The starting design is a nanobody that sits against a largely helical target, an antitoxin Xre/MbcA/ParS-like toxin-binding domain-containing protein from Colwellia (possibly just one domain of it). All three CDR loops take part, with some help from the framework. Nothing here has been assayed: the structures and every effect on binding are a model's predictions.

Target: MNSIIEIERCFTQEELDYLMPLLKKWTRNEPEIIIWFNTYQISACSNQTPCKLCDSGEKEALIQYIKHIEFNGFS

Starting nanobody: DVQLQASGGGSVQAGGSLRLSCVASQNISSLDATGWYRQVPGSQRERVALIKYRGATYAGSVEGRFTISRDNAKNSIYLQMNNLKPEDSAVYYCRALGGGDYWGQGTQVTVSS

Predicted starting complex, target first:
Amino acid sequence: MNSIIEIERCFTQEELDYLMPLLKKWTRNEPEIIIWFNTYQISACSNQTPCKLCDSGEKEALIQYIKHIEFNGFS
Amino acid sequence: DVQLQASGGGSVQAGGSLRLSCVASQNISSLDATGWYRQVPGSQRERVALIKYRGATYAGSVEGRFTISRDNAKNSIYLQMNNLKPEDSAVYYCRALGGGDYWGQGTQVTVSS
Repeated sequence: MNSIIEIERCFTQEELDYLMPLLKKWTRNEPEIIIWFNTYQISACSNQTPCKLCDSGEKEALIQYIKHIEFNGFS
Repeated sequence: DVQLQASGGGSVQAGGSLRLSCVASQNISSLDATGWYRQVPGSQRERVALIKYRGATYAGSVEGRFTISRDNAKNSIYLQMNNLKPEDSAVYYCRALGGGDYWGQGTQVTVSS
């Protein structure tokens, strides 16, 4: 299965409906969302990747990071 | 603490071009979002162009005319502004979001008809 399913496993459908449109604007194309999810080290989250945050049960921190980018001045 | 210094503003006639530069005091590769905003006195700052991760988005009024870019080796964010119009006249501010929320001091762009 491709790694888009890893993103879909992390979030509820309600969360996906909210987050995926935002993340699609963050990348040049949809495969880059998968690359970001697996590789981008978030400095505000102790340099953990989104994938690591999901796997460690810290999904809420990841959601708040995404909301921070979208609402705290980049809206 | 990241400091941003914007430059490249000036006066230009309609149809002209300018390139704005914003130099960060620290490594910009760790910044989550970077962009350019502009403000005319008495109005709210408005978004002009953003890079979030690797995707660029633009305000509708500048799409096709402005291009935002990053050069991580130079710790710089650029705004190439082509086909400038009098309504583009404003103070332009660069912004970065990472461990904090950082703003540059602004650079004036004046487009005369």

Residues are numbered sequentially along each chain, not by an antibody scheme. CDR2 lies across the target's Trp26, Trp36 and Tyr40, CDR1 reaches its Tyr40 and Tyr65, and CDR3 rests against its His68, Ile69 and Phe74. Each mutant is built on and compared with the best design so far, the template.

The binder's Tyr53, in CDR2, leans on the target's Trp26, Thr27, Trp36 and Tyr40. Is Y53L harmful or helpful? Harmful, the prediction says. The mutant cannot be placed reliably on the target, so there are no new contacts to read. Leucine probably lacks the broad, flat face that suits these aromatic neighbors.

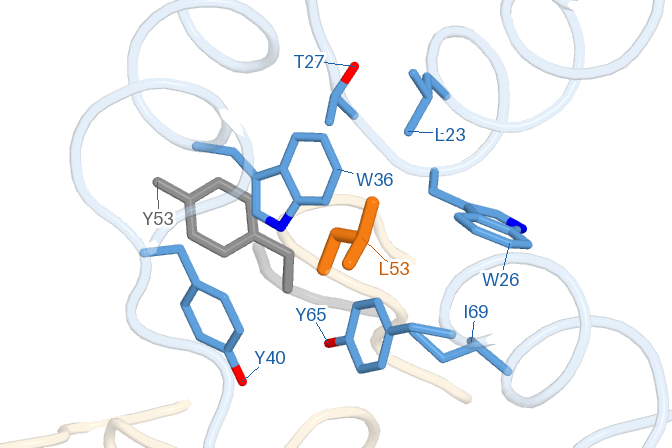
Y53L near the target's Trp26, Trp36 and Tyr40, with the old side chain gray, the new one orange and target residues blue. These views use one predicted model apiece and draw its polar contacts as dashes; some don't hold up in repeat predictions, and the text doesn't count them.

How would D32R and L97I change the interaction? The binder's Asp32 hydrogen-bonds to the target's Tyr40 and Tyr65, while its Leu97 touches His68, Ile69 and Phe74. They would be expected to weaken it, and the pose becomes uncertain. A long cation may fit poorly where aspartate was, but isoleucine's different branching could also be responsible.

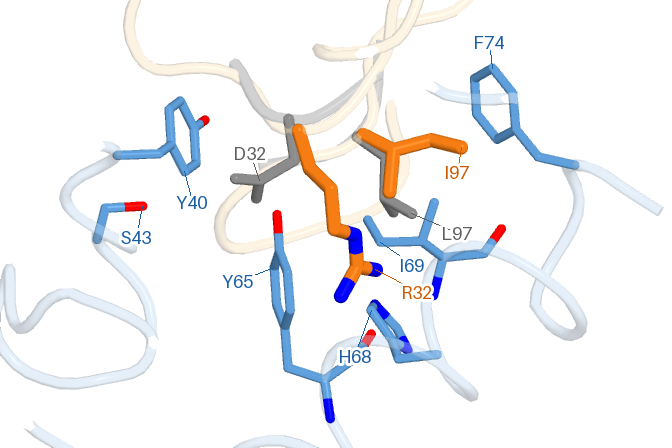
D32R and L97I laid onto the template's pose, near the target's Tyr40, Tyr65, His68 and Ile69.

The binder's Lys52 forms a salt bridge with the target's Glu70, hydrogen-bonds to the Phe74 backbone and lies along Trp26 and Ile69. Is the effect of K52F, together with L97W at the leucine we just met, positive, negative or null? Positive for predicted affinity, and this becomes the template. The pose shifts: Phe52 settles against the target's Trp26, Tyr40, Tyr65 and Ile69, and Trp97 covers His68 and Ile69. Both leave Phe74, while the binder's Arg47 takes over pairing with Glu70. Burying more hydrophobic surface plausibly helps, though the credit cannot be divided between the mutations.

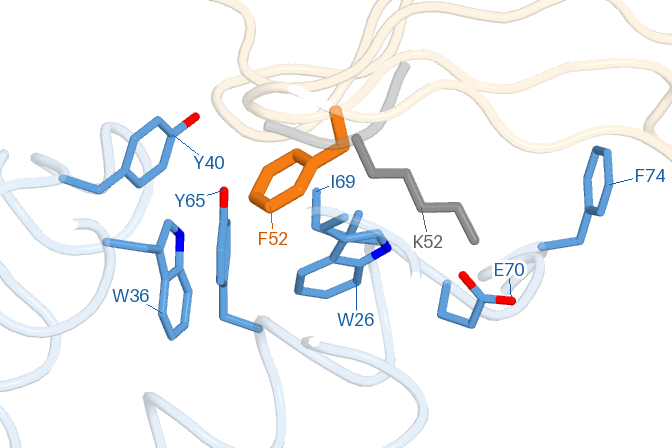
K52F among the target's Trp26, Tyr40, Tyr65, Ile69 and Glu70.

Gain, loss or no change from D32G? The binder's Asp32 now hydrogen-bonds to the target's Tyr40, Ser43 and Tyr65. Essentially no change is predicted, and the template stays. Glycine only grazes the two tyrosines, so those bonds may do little more than repay the cost of stripping water from a carboxylate.

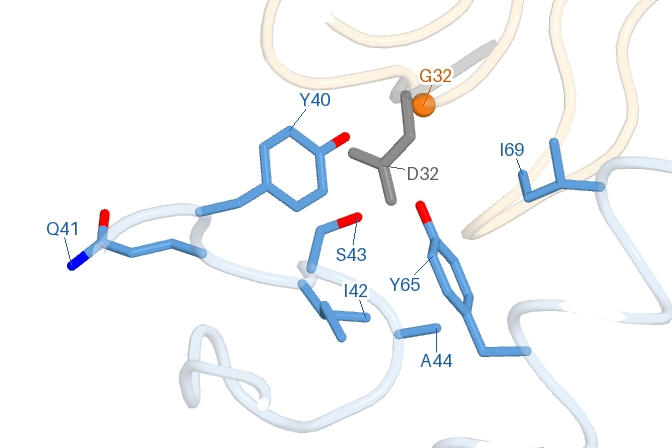
D32G beside the target's Tyr40, Ser43 and Tyr65.

The binder's Arg54 makes a salt bridge with the target's Glu32. So, R54W: good idea or bad idea for binding? Bad idea; predicted binding drops sharply, and no dependable pose emerges. Tryptophan cannot replace the charge pair, and its rigid bulk may be hard to accommodate.

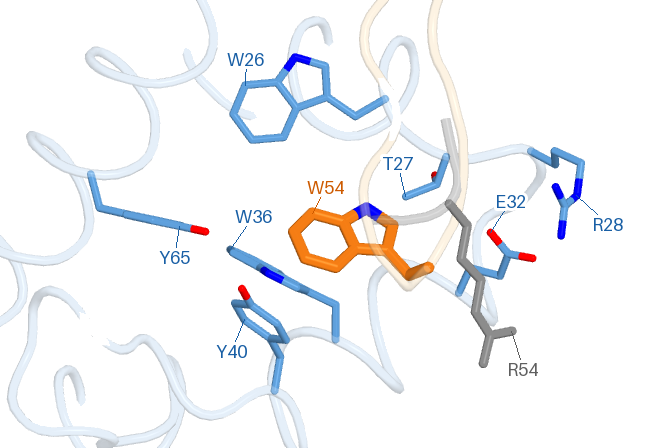
R54W near the target's Arg28, Glu32 and Trp36.

Is Y53F harmful or helpful, given that the binder's Tyr53 now rests on the target's Thr27, Trp36 and Tyr40? Helpful in the model, and it joins the template. Phe53 keeps Trp36 and Tyr40 and trades Thr27 for Ile35, while the binder's Thr57 gains contact with the target's Trp26 and Arg28. The site seems to prefer an aromatic ring without a polar hydroxyl.

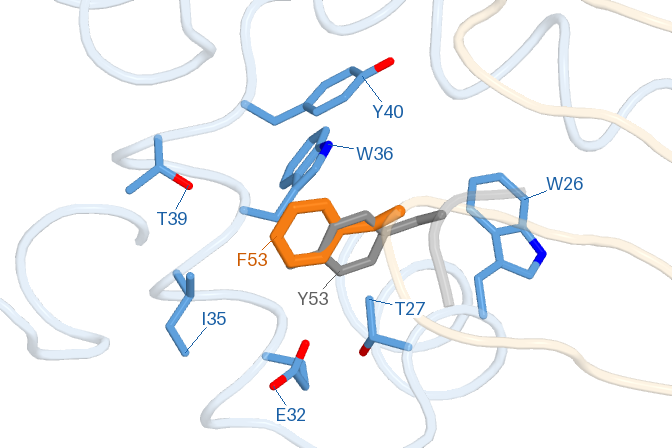
Y53F beside the target's Thr27, Ile35, Trp36 and Tyr40.

The new Phe53 nestles against the target's Ile35, Trp36 and Tyr40, while Gly99 in CDR3 just brushes its Ala44. How would F53Q with G99K change the interaction? They would weaken it greatly, by prediction, leaving no trustworthy pose. A polar amide on that greasy patch is the natural suspect, though the lysine is not tested alone.

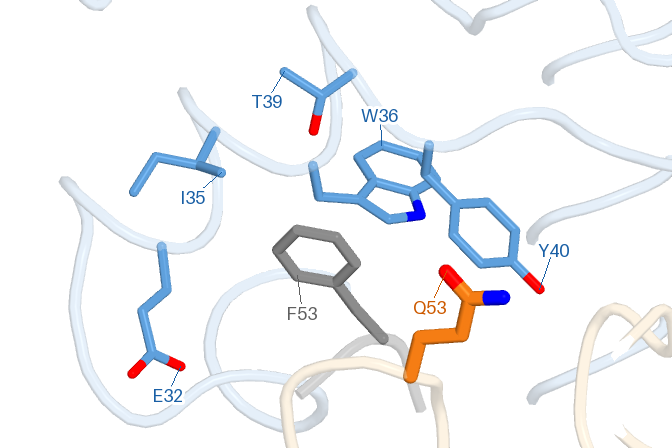
F53Q facing the target's Ile35, Trp36 and Tyr40.

Is the effect of T57S positive, negative or null? The binder's Thr57 touches the target's Trp26 and Arg28. The computed effect is positive, and the template takes it on. Ser57 lies against the target's Lys25 instead, the binder's Phe52 reaches Ile66, and its Arg47 is no longer close to the like-charged Lys25. Dropping a methyl group may let CDR2 seat more comfortably.

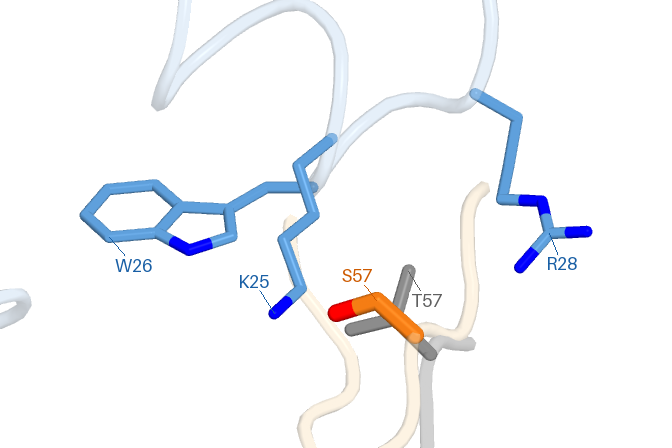
T57S near the target's Lys25, Trp26 and Arg28.

The binder's Arg54 still pairs with the target's Glu32, and its Arg95 hydrogen-bonds to the backbone of Phe71. Gain, loss or no change from R54K with R95D? A large predicted loss. Lys54 hardly reaches Glu32, Asp95 finds no lasting partner, and the binder's Asp32 loses its bonds to the target's Ser43. Arginine's reach and hydrogen-bond donors may matter at either site.

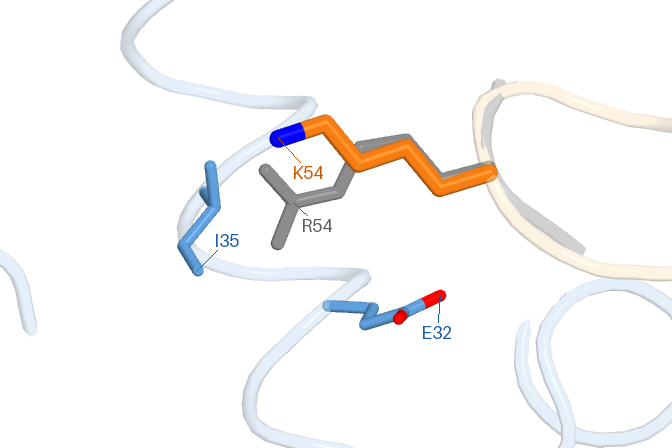
R54K near the target's Glu32 and Ile35.

What about F53L with G99I, good idea or bad? The binder's Phe53 sits on the target's Ile35, Trp36 and Tyr40, and its Gly99 skims Ser43 and Ala44. Bad idea; modelled binding falls steeply and the placement is unreliable. This echoes the earlier leucine at position 53, although isoleucine could also be straining CDR3.

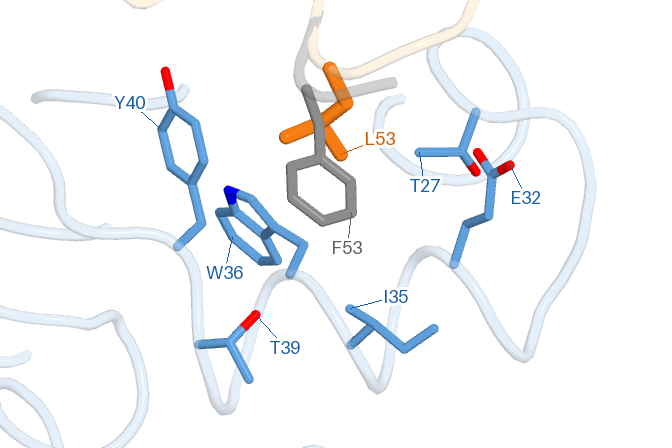
F53L against the target's Ile35, Trp36 and Tyr40.

The binder's Ala33 makes only glancing contact with the target's Ile69. Is A33V harmful or helpful when paired with F53L, which again removes the ring from Trp36 and Tyr40? Very harmful, according to the model, which cannot settle on a pose. The missing ring could account for that, so we learn little about valine.

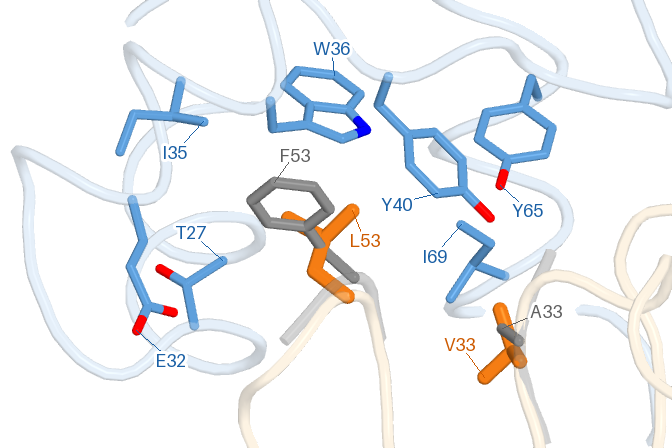
F53L and A33V near the target's Trp36, Tyr40, Tyr65 and Ile69.

How would S30P and F52Y change the interaction? The backbone of the binder's Ser30 hydrogen-bonds to the target's Ser43, and its Phe52 fills a pocket of Leu23, Trp26, Thr27, Trp36, Tyr65, Ile66 and Ile69. They would be predicted to weaken it severely, and no convincing complex forms. Proline restricts the backbone and has no amide hydrogen, while tyrosine would bring a hydroxyl into a mostly nonpolar pocket. Either could be enough.

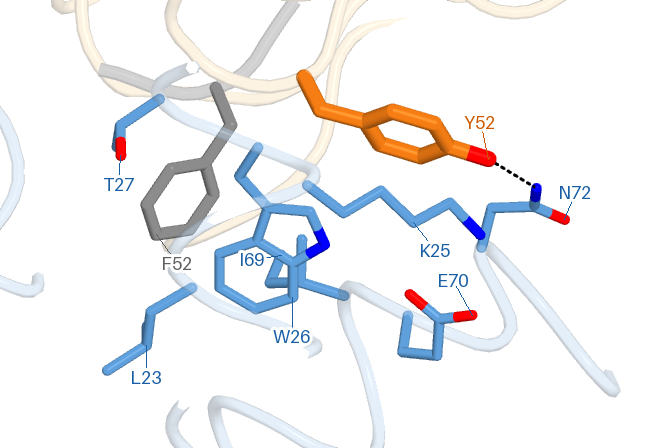
F52Y near the target's Leu23, Trp26 and Ile69.

The binder's Gly99 has only faint contact with the target's Ser43 and Ala44. Is the effect of G99R positive, negative or null? About null, as computed, so the template stands. Arg99 merely grazes Ser43, and the binder's Phe52 loses touch with the target's Ile66. Room for arginine here suggests that position 53 drove the earlier losses involving Gly99.

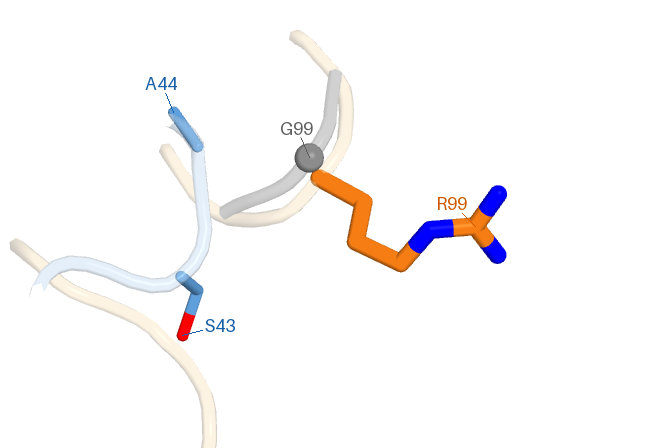
G99R beside the target's Ser43 and Ala44.

Gain, loss or no change from L31W with F52I? The binder's Leu31 lightly brushes the target's Tyr40, and its Phe52 occupies the pocket between Trp26 and Tyr65. A heavy loss is predicted. Trp31 makes no more of Tyr40 than leucine did, Ile52 keeps only Trp26 and Ile69, and the binder's Asp32 loses its bonds to the target's backbone. An underfilled pocket is a likely cause, though tryptophan may disturb CDR1 too.

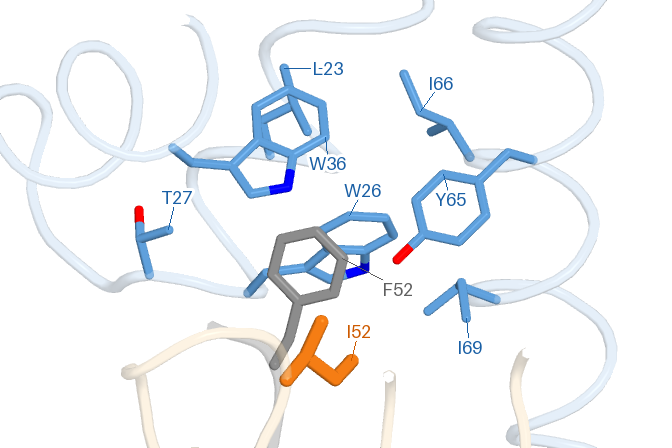
F52I among the target's Leu23, Trp26, Trp36, Tyr65 and Ile69.

The binder's Ser57 touches the target's Lys25, and its Asp101 hydrogen-bonds to His68. So, S57F with D101P: good idea or bad? Bad idea; expected affinity plunges. Phe57 adds contact with the target's Trp26, but Pro101 scarcely meets His68, and the binder's Arg95 lets go of Phe71. The added contact apparently cannot offset a loosened CDR3, and bulk at position 57 may itself be unwelcome.

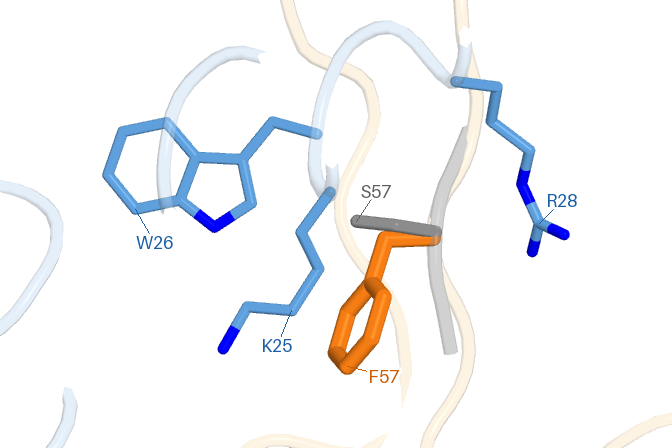
S57F near the target's Lys25, Trp26 and Arg28.

Are D32I and F53V harmful or helpful? The binder's Asp32 now bonds to the target's Tyr40, Ser43 and the Ala44 backbone, while its Phe53 covers Ile35, Trp36 and Tyr40. Strongly harmful, by prediction, with the pose left in doubt. Since glycine was tolerated at position 32 in an earlier template, the lost ring is the likelier cause, though isoleucine may also crowd a polar site.

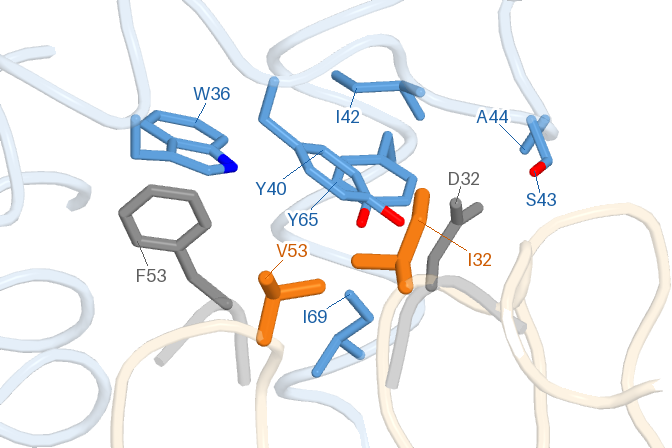
D32I and F53V laid onto the template's pose, near the target's Trp36, Tyr40, Ser43 and Tyr65.

The binder's Tyr58 skims the target's Lys25 and Arg28, and its Arg95 bonds to the Phe71 backbone. How would Y58A with R95S change the interaction? They would weaken it, the model suggests. Ala58 makes no stable contact, Ser95 bonds to the target's Asn72 instead, and the binder's Asp32 loses Ser43 while gaining a bond to Tyr65. With polar contacts both lost and gained, the reason is unclear.

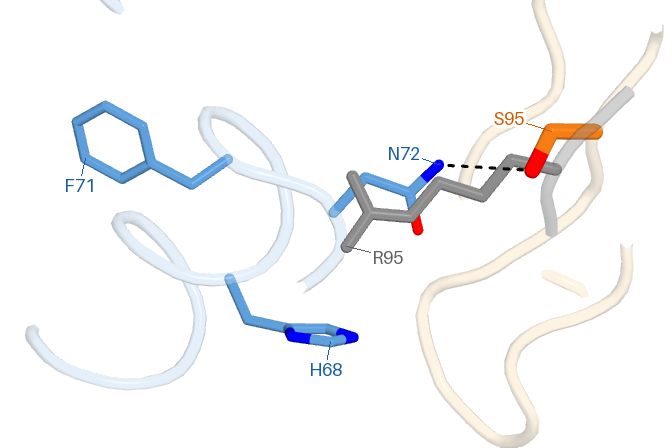
R95S near the target's His68, Phe71 and Asn72.

The best design overall carries K52F, Y53F, T57S and L97W. It is predicted to bind far better than the start, with a confidently modelled interface.

Final nanobody: DVQLQASGGGSVQAGGSLRLSCVASQNISSLDATGWYRQVPGSQRERVALIFFRGASYAGSVEGRFTISRDNAKNSIYLQMNNLKPEDSAVYYCRAWGGGDYWGQGTQVTVSS

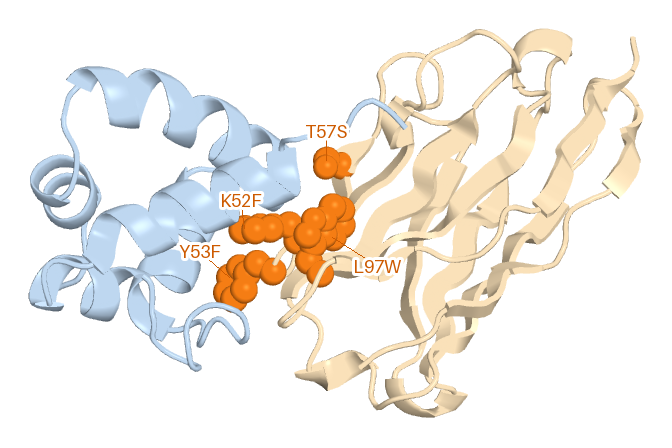
The final complex, with the target pale blue, the binder pale orange and side chains that differ from the start as orange spheres.

The predictions favor an aromatic core: phenylalanine at binder position 52, in the pocket lined by the target's Trp26, Trp36, Tyr65 and Ile69, and another at 53, against Ile35, Trp36 and Tyr40. Trp97 covers the target's His68 and Ile69, though its benefit is seen only together with Phe52. Around that core, they favor a small serine at 57 and keeping Arg54 for the target's Glu32, with weaker support for Arg95 at Phe71 and Asp101 at His68. The binder's Asp32 is well connected but may be dispensable, and position 99 tolerates arginine without predicted gain.

The clearest things to avoid are a nonaromatic residue at 53 and tryptophan in place of Arg54. Tyrosine or isoleucine at 52 and proline at 30 or 101 also look risky, although each appears only alongside another mutation.